The surface covered by this 63-residue minibinder was a mostly helical patch, with adjoining loops, on a bacterial MPN domain-containing protein. It combined nonpolar side chains with several charged ones. All structures and outcomes described here were computed, so each statement about binding reflects a modelled interface and not a measurement.

Target sequence: MTKIKDLPKIERPREKLKKKGVQALHKEELLAIILRTGIKGKNVLQLAQDIFSKYGDKKLIDVAFEELRNIHGVGPTKAAQVMASIELGKRLYKEKVEKEVFINSSEDVLKEVEHIRENKKENFIALYLDARNRLIYKETVSIGTLNANLIHPREVFEPAVRYLAAQIIVAHNHPSGDPEPSTEDLAITKRLAESGKILGIEITDHIIVAKNGFISFKAKRLL

Starting binder sequence: SDDEVVESYGRRTANAKTPEEVIRLLVGAFQFVMAVGNVEYFRMFRDTFLEGRARILAMRAAQ

In silico complex, binder last:
């Protein structure tokens, strides 16, 4: 029970995690925890090192179950544990990345407002961005014919204060199918842009979407 | 007076201890400034907002 090969190497990674946190562990130590045990003549850390030596970091991500279970010391149970751990990590990381939306182009705006393009009424949407162009909040500000007196700066800027936005992009649809700005669209945009300058929360673009096209106020130098 | 209310928001926001309290004060200050409509107060609010936002970001980064 006291043979060196049977003691405390498994406990070292778990103890290291407990004492110093998961960030302190090397990738081989993490895998050793997942594998749980070694085999005759090879402790679990050595088994983990062998797996990384065979596949490297990038190939291990996509390894097949049958490839894993053919490694000496890795049977069906250990192979399943490794694959489940990798797959869980992939899904959680993808969910994190895919949930963060960044707006770096008119096309990115269009993706966020595509659902209003063919609405029969005008929908005015505000997209609230942080300083790194991350979309942090989206709100439909108004539904119905747009009027400069009905789209009040208070309604657009209060959520920017609440959610700590650095920038706002506004968008609306034209049920007519013609994306050309109306006189009211120009007036609303000017009023919001002026308020944004004073408040320190820039209106960086206004996108008009219509059935077969769009207009960017910024690209047209209307902002 | 309106000047005293605006200055009070600035002081209370600077002294607030939690992100939630800072946000509540910033929204309250914004609502007051929008109701009064004085351009000078918008500029005062801008400074309060930028400082408050920076404080919240620092508080959250420390967590």
């Amino acid at each position: 029970m006291t043979k060196i090969k049977d003691l405390p190497k498994i406990e070292r990674p778990r103890e290291k995690l407990k004492k110093k946190g998961v960030q302190a562990l090397h990738k081989e130590e993490l895998l050793a925890i997942i594998l749980r045990t070694g085999i005759k003549g090879k402790n679990v850390l050595q088994l983990a090192q062998d797996i990384f030596s065979k596949y490297g970091d990038k190939k291990l991500i996509d390894v097949a179950f049958e490839e894993l279970r053919n490694i000496h010391g890795v049977g069906p149970t250990k192979a399943a544990q490794v694959m489940a751990s990798i797959e869980l990590g992939k899904r959680l990381y993808k969910e994190k990345v895919e949930k963060e939306v960044f707006i770096n182009s008119s096309e990115d705006v269009l993706k966020e407002v595509e659902h209003i393009r063919e609405n029969k009424k005008e929908n005015f949407i505000a997209l609230y961005l942080d300083a790194r162009n991350r979309l942090i909040y989206k709100e439909t500000v108004s539904i119905g014919t747009l009027n400069a007196n009905l789209i009040h700066p208070r309604e657009v800027f209060e959520p920017a204060v609440r959610y700590l936005a650095a920038q706002i992009i506004v968008a609306h649809n034209h049920p007519s199918g013609d994306p050309e700005p109306s006189t009211e669209d120009l007036a609303i945009t000017k009023r919001l842009a002026e308020s944004g300058k004073i408040l320190g929360i820039e209106i960086t673009d206004h996108i008009i979407v219509a059935k077969n096209g769009f207009i960017s106020f910024k690209a047209k130098r209307l902002l | 007076s309106d000047d005293e209310v605006v200055e009070s928001y600035g002081r209370r926001t600077a002294n607030a201890k939690t992100p939630e309290e800072v946000i509540r004060l910033l929204v309250g200050a914004f609502q007051f400034v929008m109701a009064v409509g004085n351009v000078e107060y918008f500029r005062m609010f801008r400074d309060t907002f930028l400082e408050g936002r920076a404080r919240i970001l620092a508080m959250r980064a420390a967590q």

The starting design met the target with its second and third helices. On helix 2, I23, V27, Q31 and M34 lay along the target's P153, R154, E158 and R162, while F30 reached across target R154, F157, E158, V161 and L199. On helix 3, F42, F45, R46, F49, R53 and I56 covered a more hydrophobic area formed by target V161, L164 to A166, and I198 to I201. Each variant was made from, and compared with, the working design, meaning the best design up to that point. Substitutions always refer to the binder.

M34R, on helix 2, was predicted to be strongly deleterious. Methionine had rested against target P153 and R154. Arginine formed a hydrogen bond to target H152, but lost the P153 contact and brought a positive charge close to R154. Repulsion and poorer packing probably outweighed the new bond.

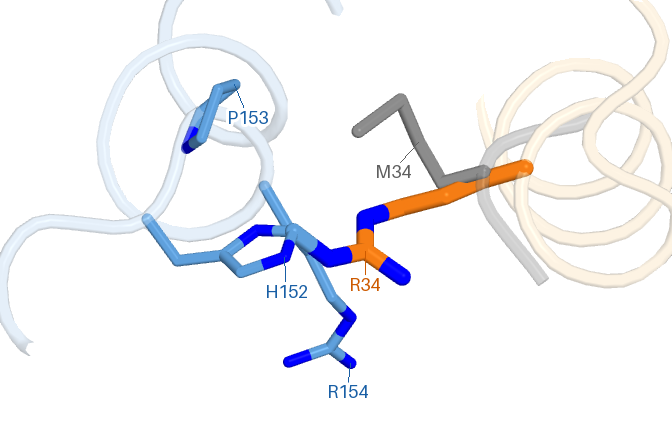
M34R beside target H152, P153 and R154, with the old side chain in gray, the new one in orange and target residues in blue. The close-ups each come from a single predicted structure, whose polar contacts are dashed; the text follows the consensus of the predictions, so the two can differ.

V39T/R46M, both on helix 3, was far inferior by the score. Neither residue at position 39 held a steady contact with the target, and M46 lay against target L199 and G200 as arginine had. The contacts did not explain the loss or show which substitution caused it.

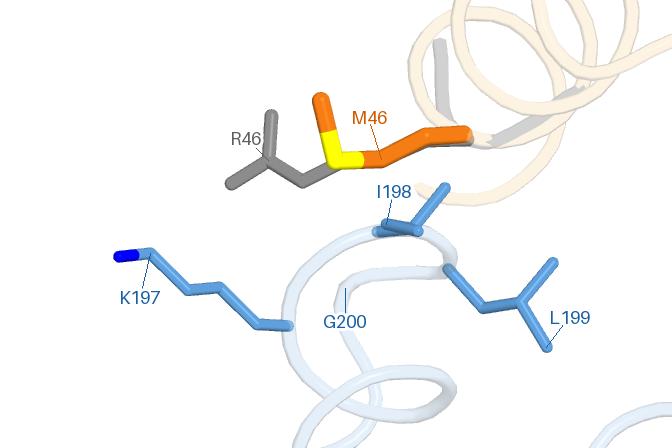
R46M with target K197, I198, L199 and G200.

With R46I/R53Y, predicted affinity was much lower. Binder R46 had covered target L199 and G200, while R53 had touched target L164 and A166 and hydrogen-bonded to the backbone of A165. The variant could not be placed on the target with confidence, so its contacts were unknown, as was each substitution's share of the loss.

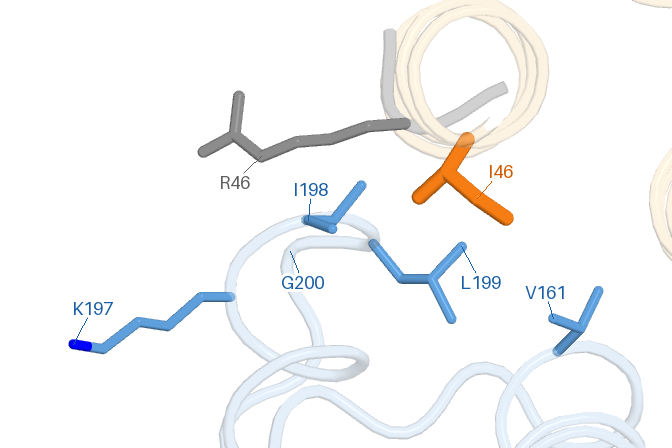
R46I near target V161 and K197 to G200, with the variant superimposed on the earlier design's pose.

Q31R, on helix 2, was predicted to be beneficial. Glutamine had made a hydrogen bond to target E158, whereas arginine lay against that glutamate and formed a salt bridge with it. The charge pairing apparently outweighed the cost of approaching the like charge of target R162. Q31R entered the working design.

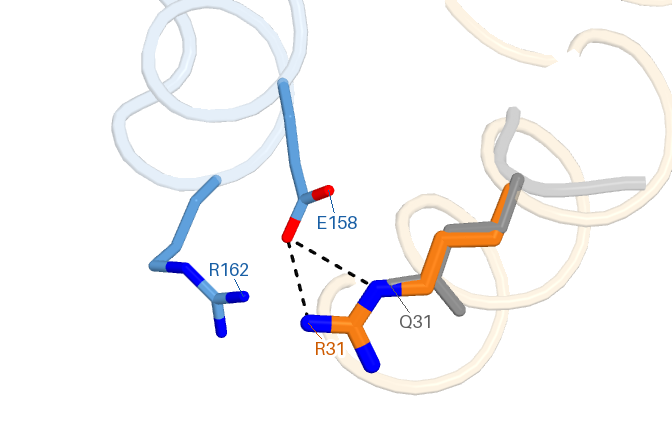
Q31R with target E158 and R162.

F45R, on helix 3, was predicted to be severely damaging. The phenyl ring had covered target V161 and L199, but arginine found no lasting partner. Binder F49 also lost its contacts with target V161, L164 and I201, although binder V39 gained one with target I198. Exchanging a ring for a charge seemed to unsettle the hydrophobic centre of the interface.

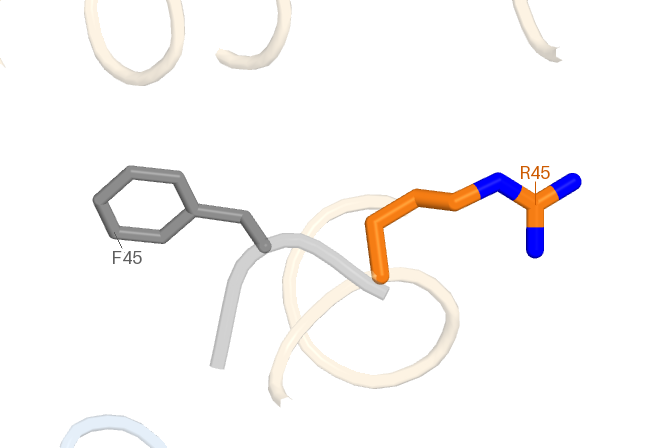
F45R, with the old binder overlaid on the new pose and no target residue near enough to draw.

F49Y/A61R was predicted to be neutral. Tyrosine kept the ring's contacts with target V161, L164 and I201 and added hydrogen bonds to the backbone of target A160 and A165. Position 61, near the end of helix 3, engaged the target in neither form. The cost of burying a hydroxyl may have offset the new bonds, though F49Y was not examined alone. Neither substitution was kept.

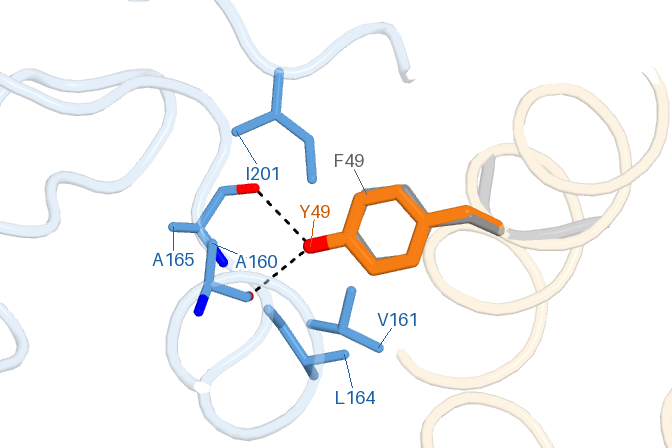
F49Y among target A160, V161, L164, A165 and I201, with the old binder overlaid on the new pose.

Predicted affinity was much lower for I56L, late in helix 3. Both isomers touched target L164, but binder I23 lost a contact that it made with L164 in the working design's model. The altered branching may have shifted how the two helices met this leucine, although the visible change was small for so large an effect.

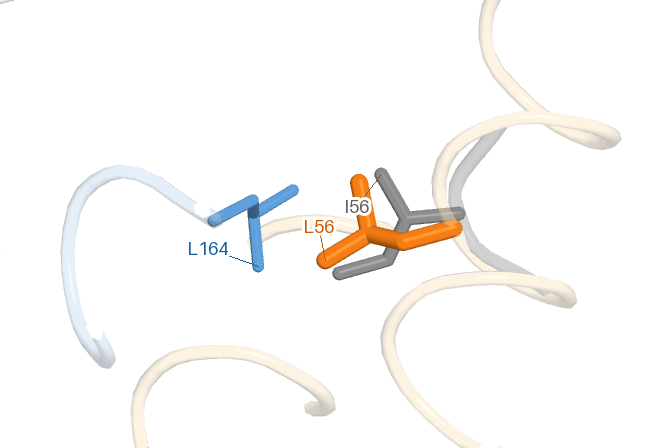
I56L beside target L164, with the old binder overlaid on the new pose.

R46Y/F49Y was far inferior by the score. Y49 again bonded to the backbone of target A160 and A165. Y46 retained target L199 and G200 but not I198, which arginine also reached in the current model. Since F49Y had been tolerated alongside A61R, the replacement of R46 was the likelier cause.

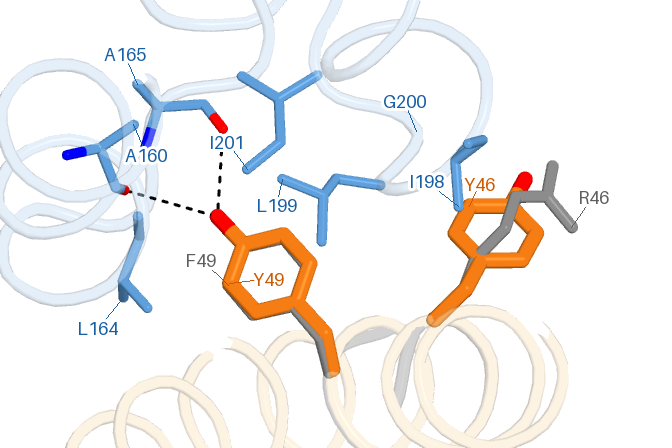
R46Y/F49Y with target A160, L164, A165 and I198 to I201, the old binder overlaid on the new pose.

R46H on its own was predicted to be strongly deleterious. Histidine touched target I198, L199 and G200 just as arginine had, so the contacts offered no explanation. This variant did isolate position 46, and it suggested that arginine's length or positive charge mattered there.

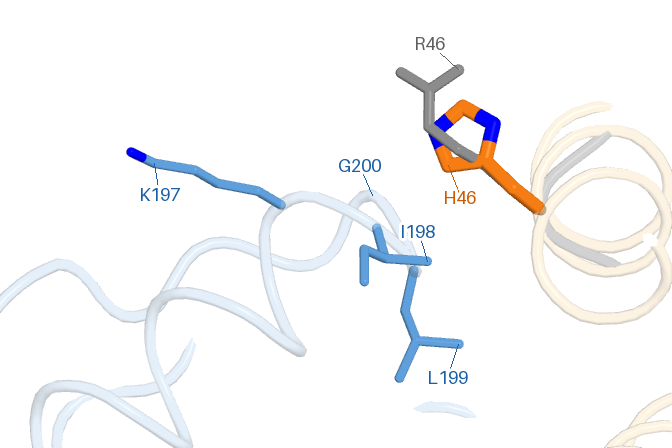
R46H beside target K197 to G200, with the old binder overlaid on the new pose.

D3R/P19A, on helices 1 and 2 respectively, was superior by the score. Neither position made a steady target contact before or after. An indirect effect through overall charge or helix stability was possible, but neither substitution could be credited separately. Both joined Q31R in the working design.

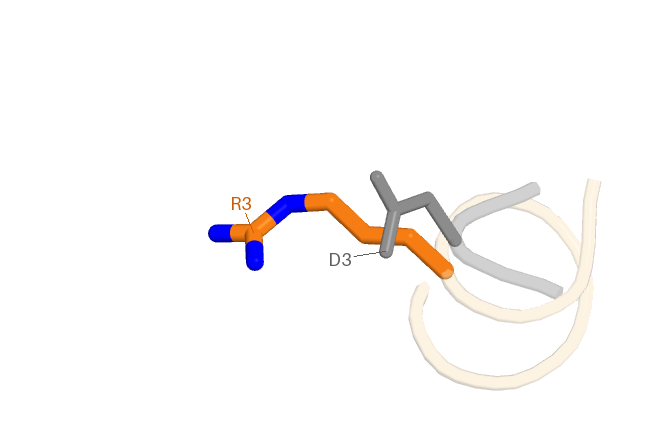
D3R, with the old binder overlaid on the new pose and no target residue within drawing distance.

F49V was predicted to be highly damaging. Valine gave up the ring's contacts with target V161, L164 and I201, and binder R53 ceased to rest on target L164 and A166. The short, branched side chain probably could not span the gap that phenylalanine and tyrosine both filled.

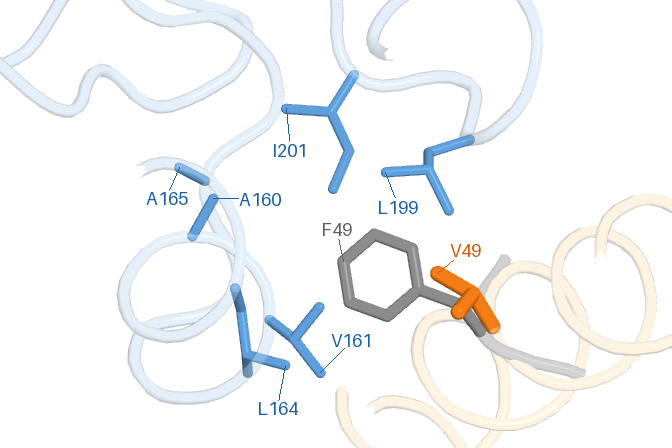
F49V with target A160, V161, L164, A165, L199 and I201.

For R46H/R60M, predicted affinity was far lower. H46 kept the contacts with target L199 and G200, M60 lost arginine's marginal contact with target L164, and binder R53 came away from target A166. Given its earlier result, R46H could have accounted for the loss, which left the effect of R60M unresolved.

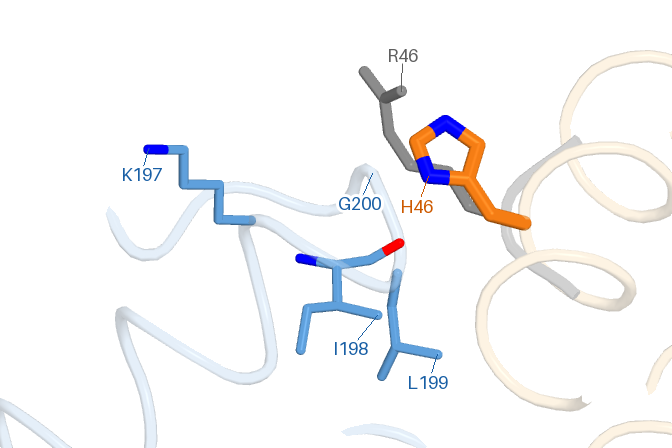
R46H with target K197, I198, L199 and G200.

V27A, in the middle of helix 2, was far inferior by the score. Valine had sat against target E158 and R162, while alanine only grazed target V161. Packing was also lost between binder I23 and target R162, and between binder R31 and target E158. Valine's bulk therefore appeared to support its neighbours one turn away on either side.

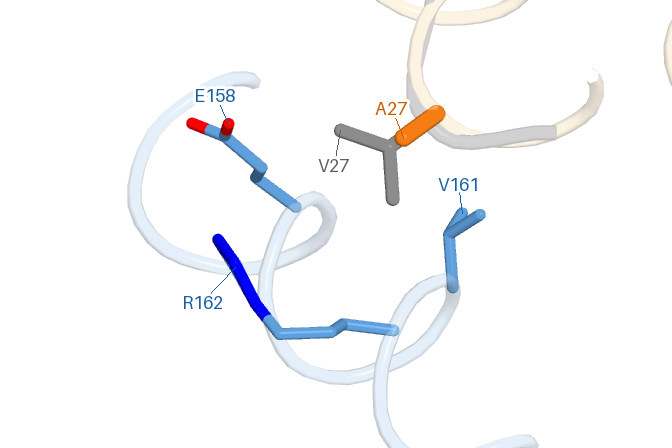
V27A with target E158, V161 and R162.

L26A, at the adjacent position, was predicted to be tolerated, with essentially no change. Leucine had only brushed target V161 and L164, and alanine still brushed V161, so there was presumably little interface to lose. The working design retained leucine.

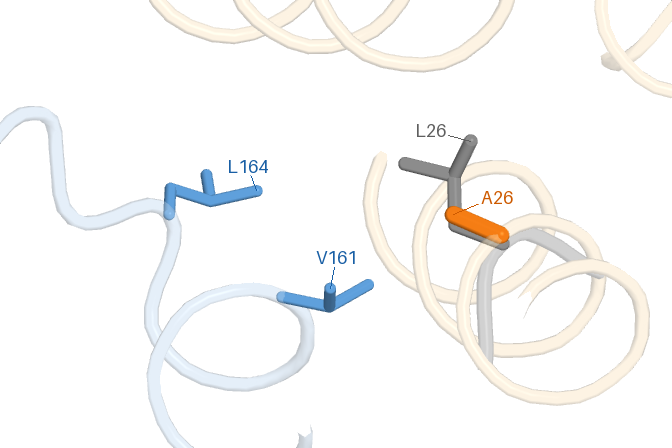
L26A with target V161 and L164.

I23L/R31P was predicted to be severely deleterious. Position 23 switched from target R162 to L164, and proline abolished the salt bridge and packing with target E158. Proline also lacks the backbone NH needed within a helix, which made R31P a plausible cause, although I23L may have contributed.

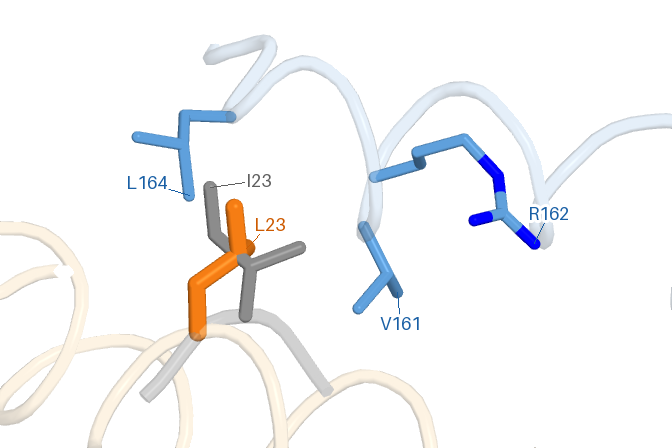
I23L with target V161, R162 and L164.

I23E gave lower predicted affinity. Isoleucine had lain against target R162, and glutamate scarcely reached it, forming no salt bridge despite the opposite charge. This position seemed better served by nonpolar packing along the arginine side chain.

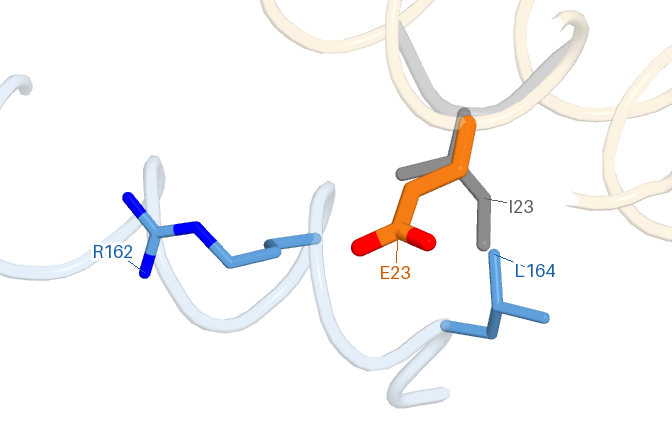
I23E with target R162 and L164.

F42K, on helix 3, was predicted to be advantageous. Phenylalanine had touched target I198 alone, whereas lysine reached both I198 and L199. Binder M34 also gained a contact with target L199, and binder V39 with target I198. The slimmer, flexible chain may have let its neighbours settle closer while its methylene groups supplied nonpolar contact. F42K was carried into the working design.

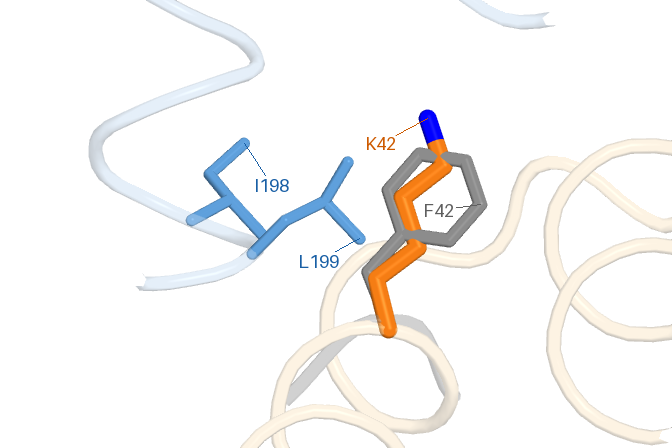
F42K with target I198 and L199.

The best design overall was D3R/P19A/Q31R/F42K. It was far superior to the start by the score, and its interface was predicted with confidence.

Final binder sequence: SDREVVESYGRRTANAKTAEEVIRLLVGAFRFVMAVGNVEYKRMFRDTFLEGRARILAMRAAQ

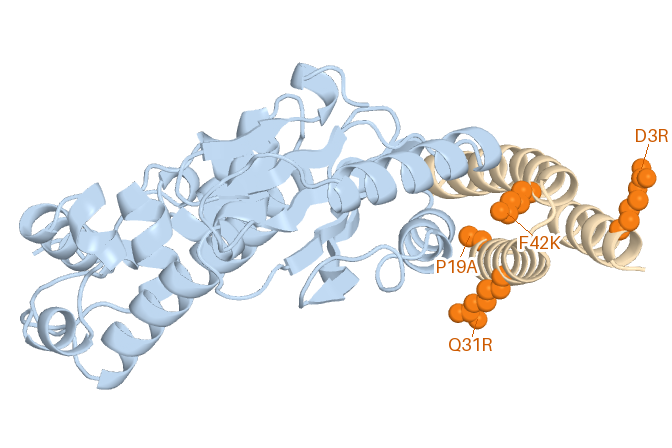
The final complex, with the target in pale blue, the binder in pale orange and side chains that differ from the start as orange spheres.

The predictions favored a binder with an aromatic centre over target V161, L164, L199 and I201. Binder F45 and F49 supplied it, with tyrosine apparently acceptable at 49, and F30 contributed broadly in the models but was never varied. Along helix 2, the preferred side chains were nonpolar I23, V27 and M34 against target R162, E158, P153 and R154, together with an arginine at 31 to pair with target E158. Along helix 3, they were the long, basic K42 and R46 over target I198 to G200, and isoleucine at 56 against target L164. Binder R53 bonded to the backbone of target A165, though its contribution was never isolated.

The predictions argued against charged residues at binder positions 23, 34 and 45, at least glutamate at the first and arginine at the other two. They also disfavored shrinking V27 or F49, replacing R46, exchanging I56 for leucine and, probably, placing proline at 31.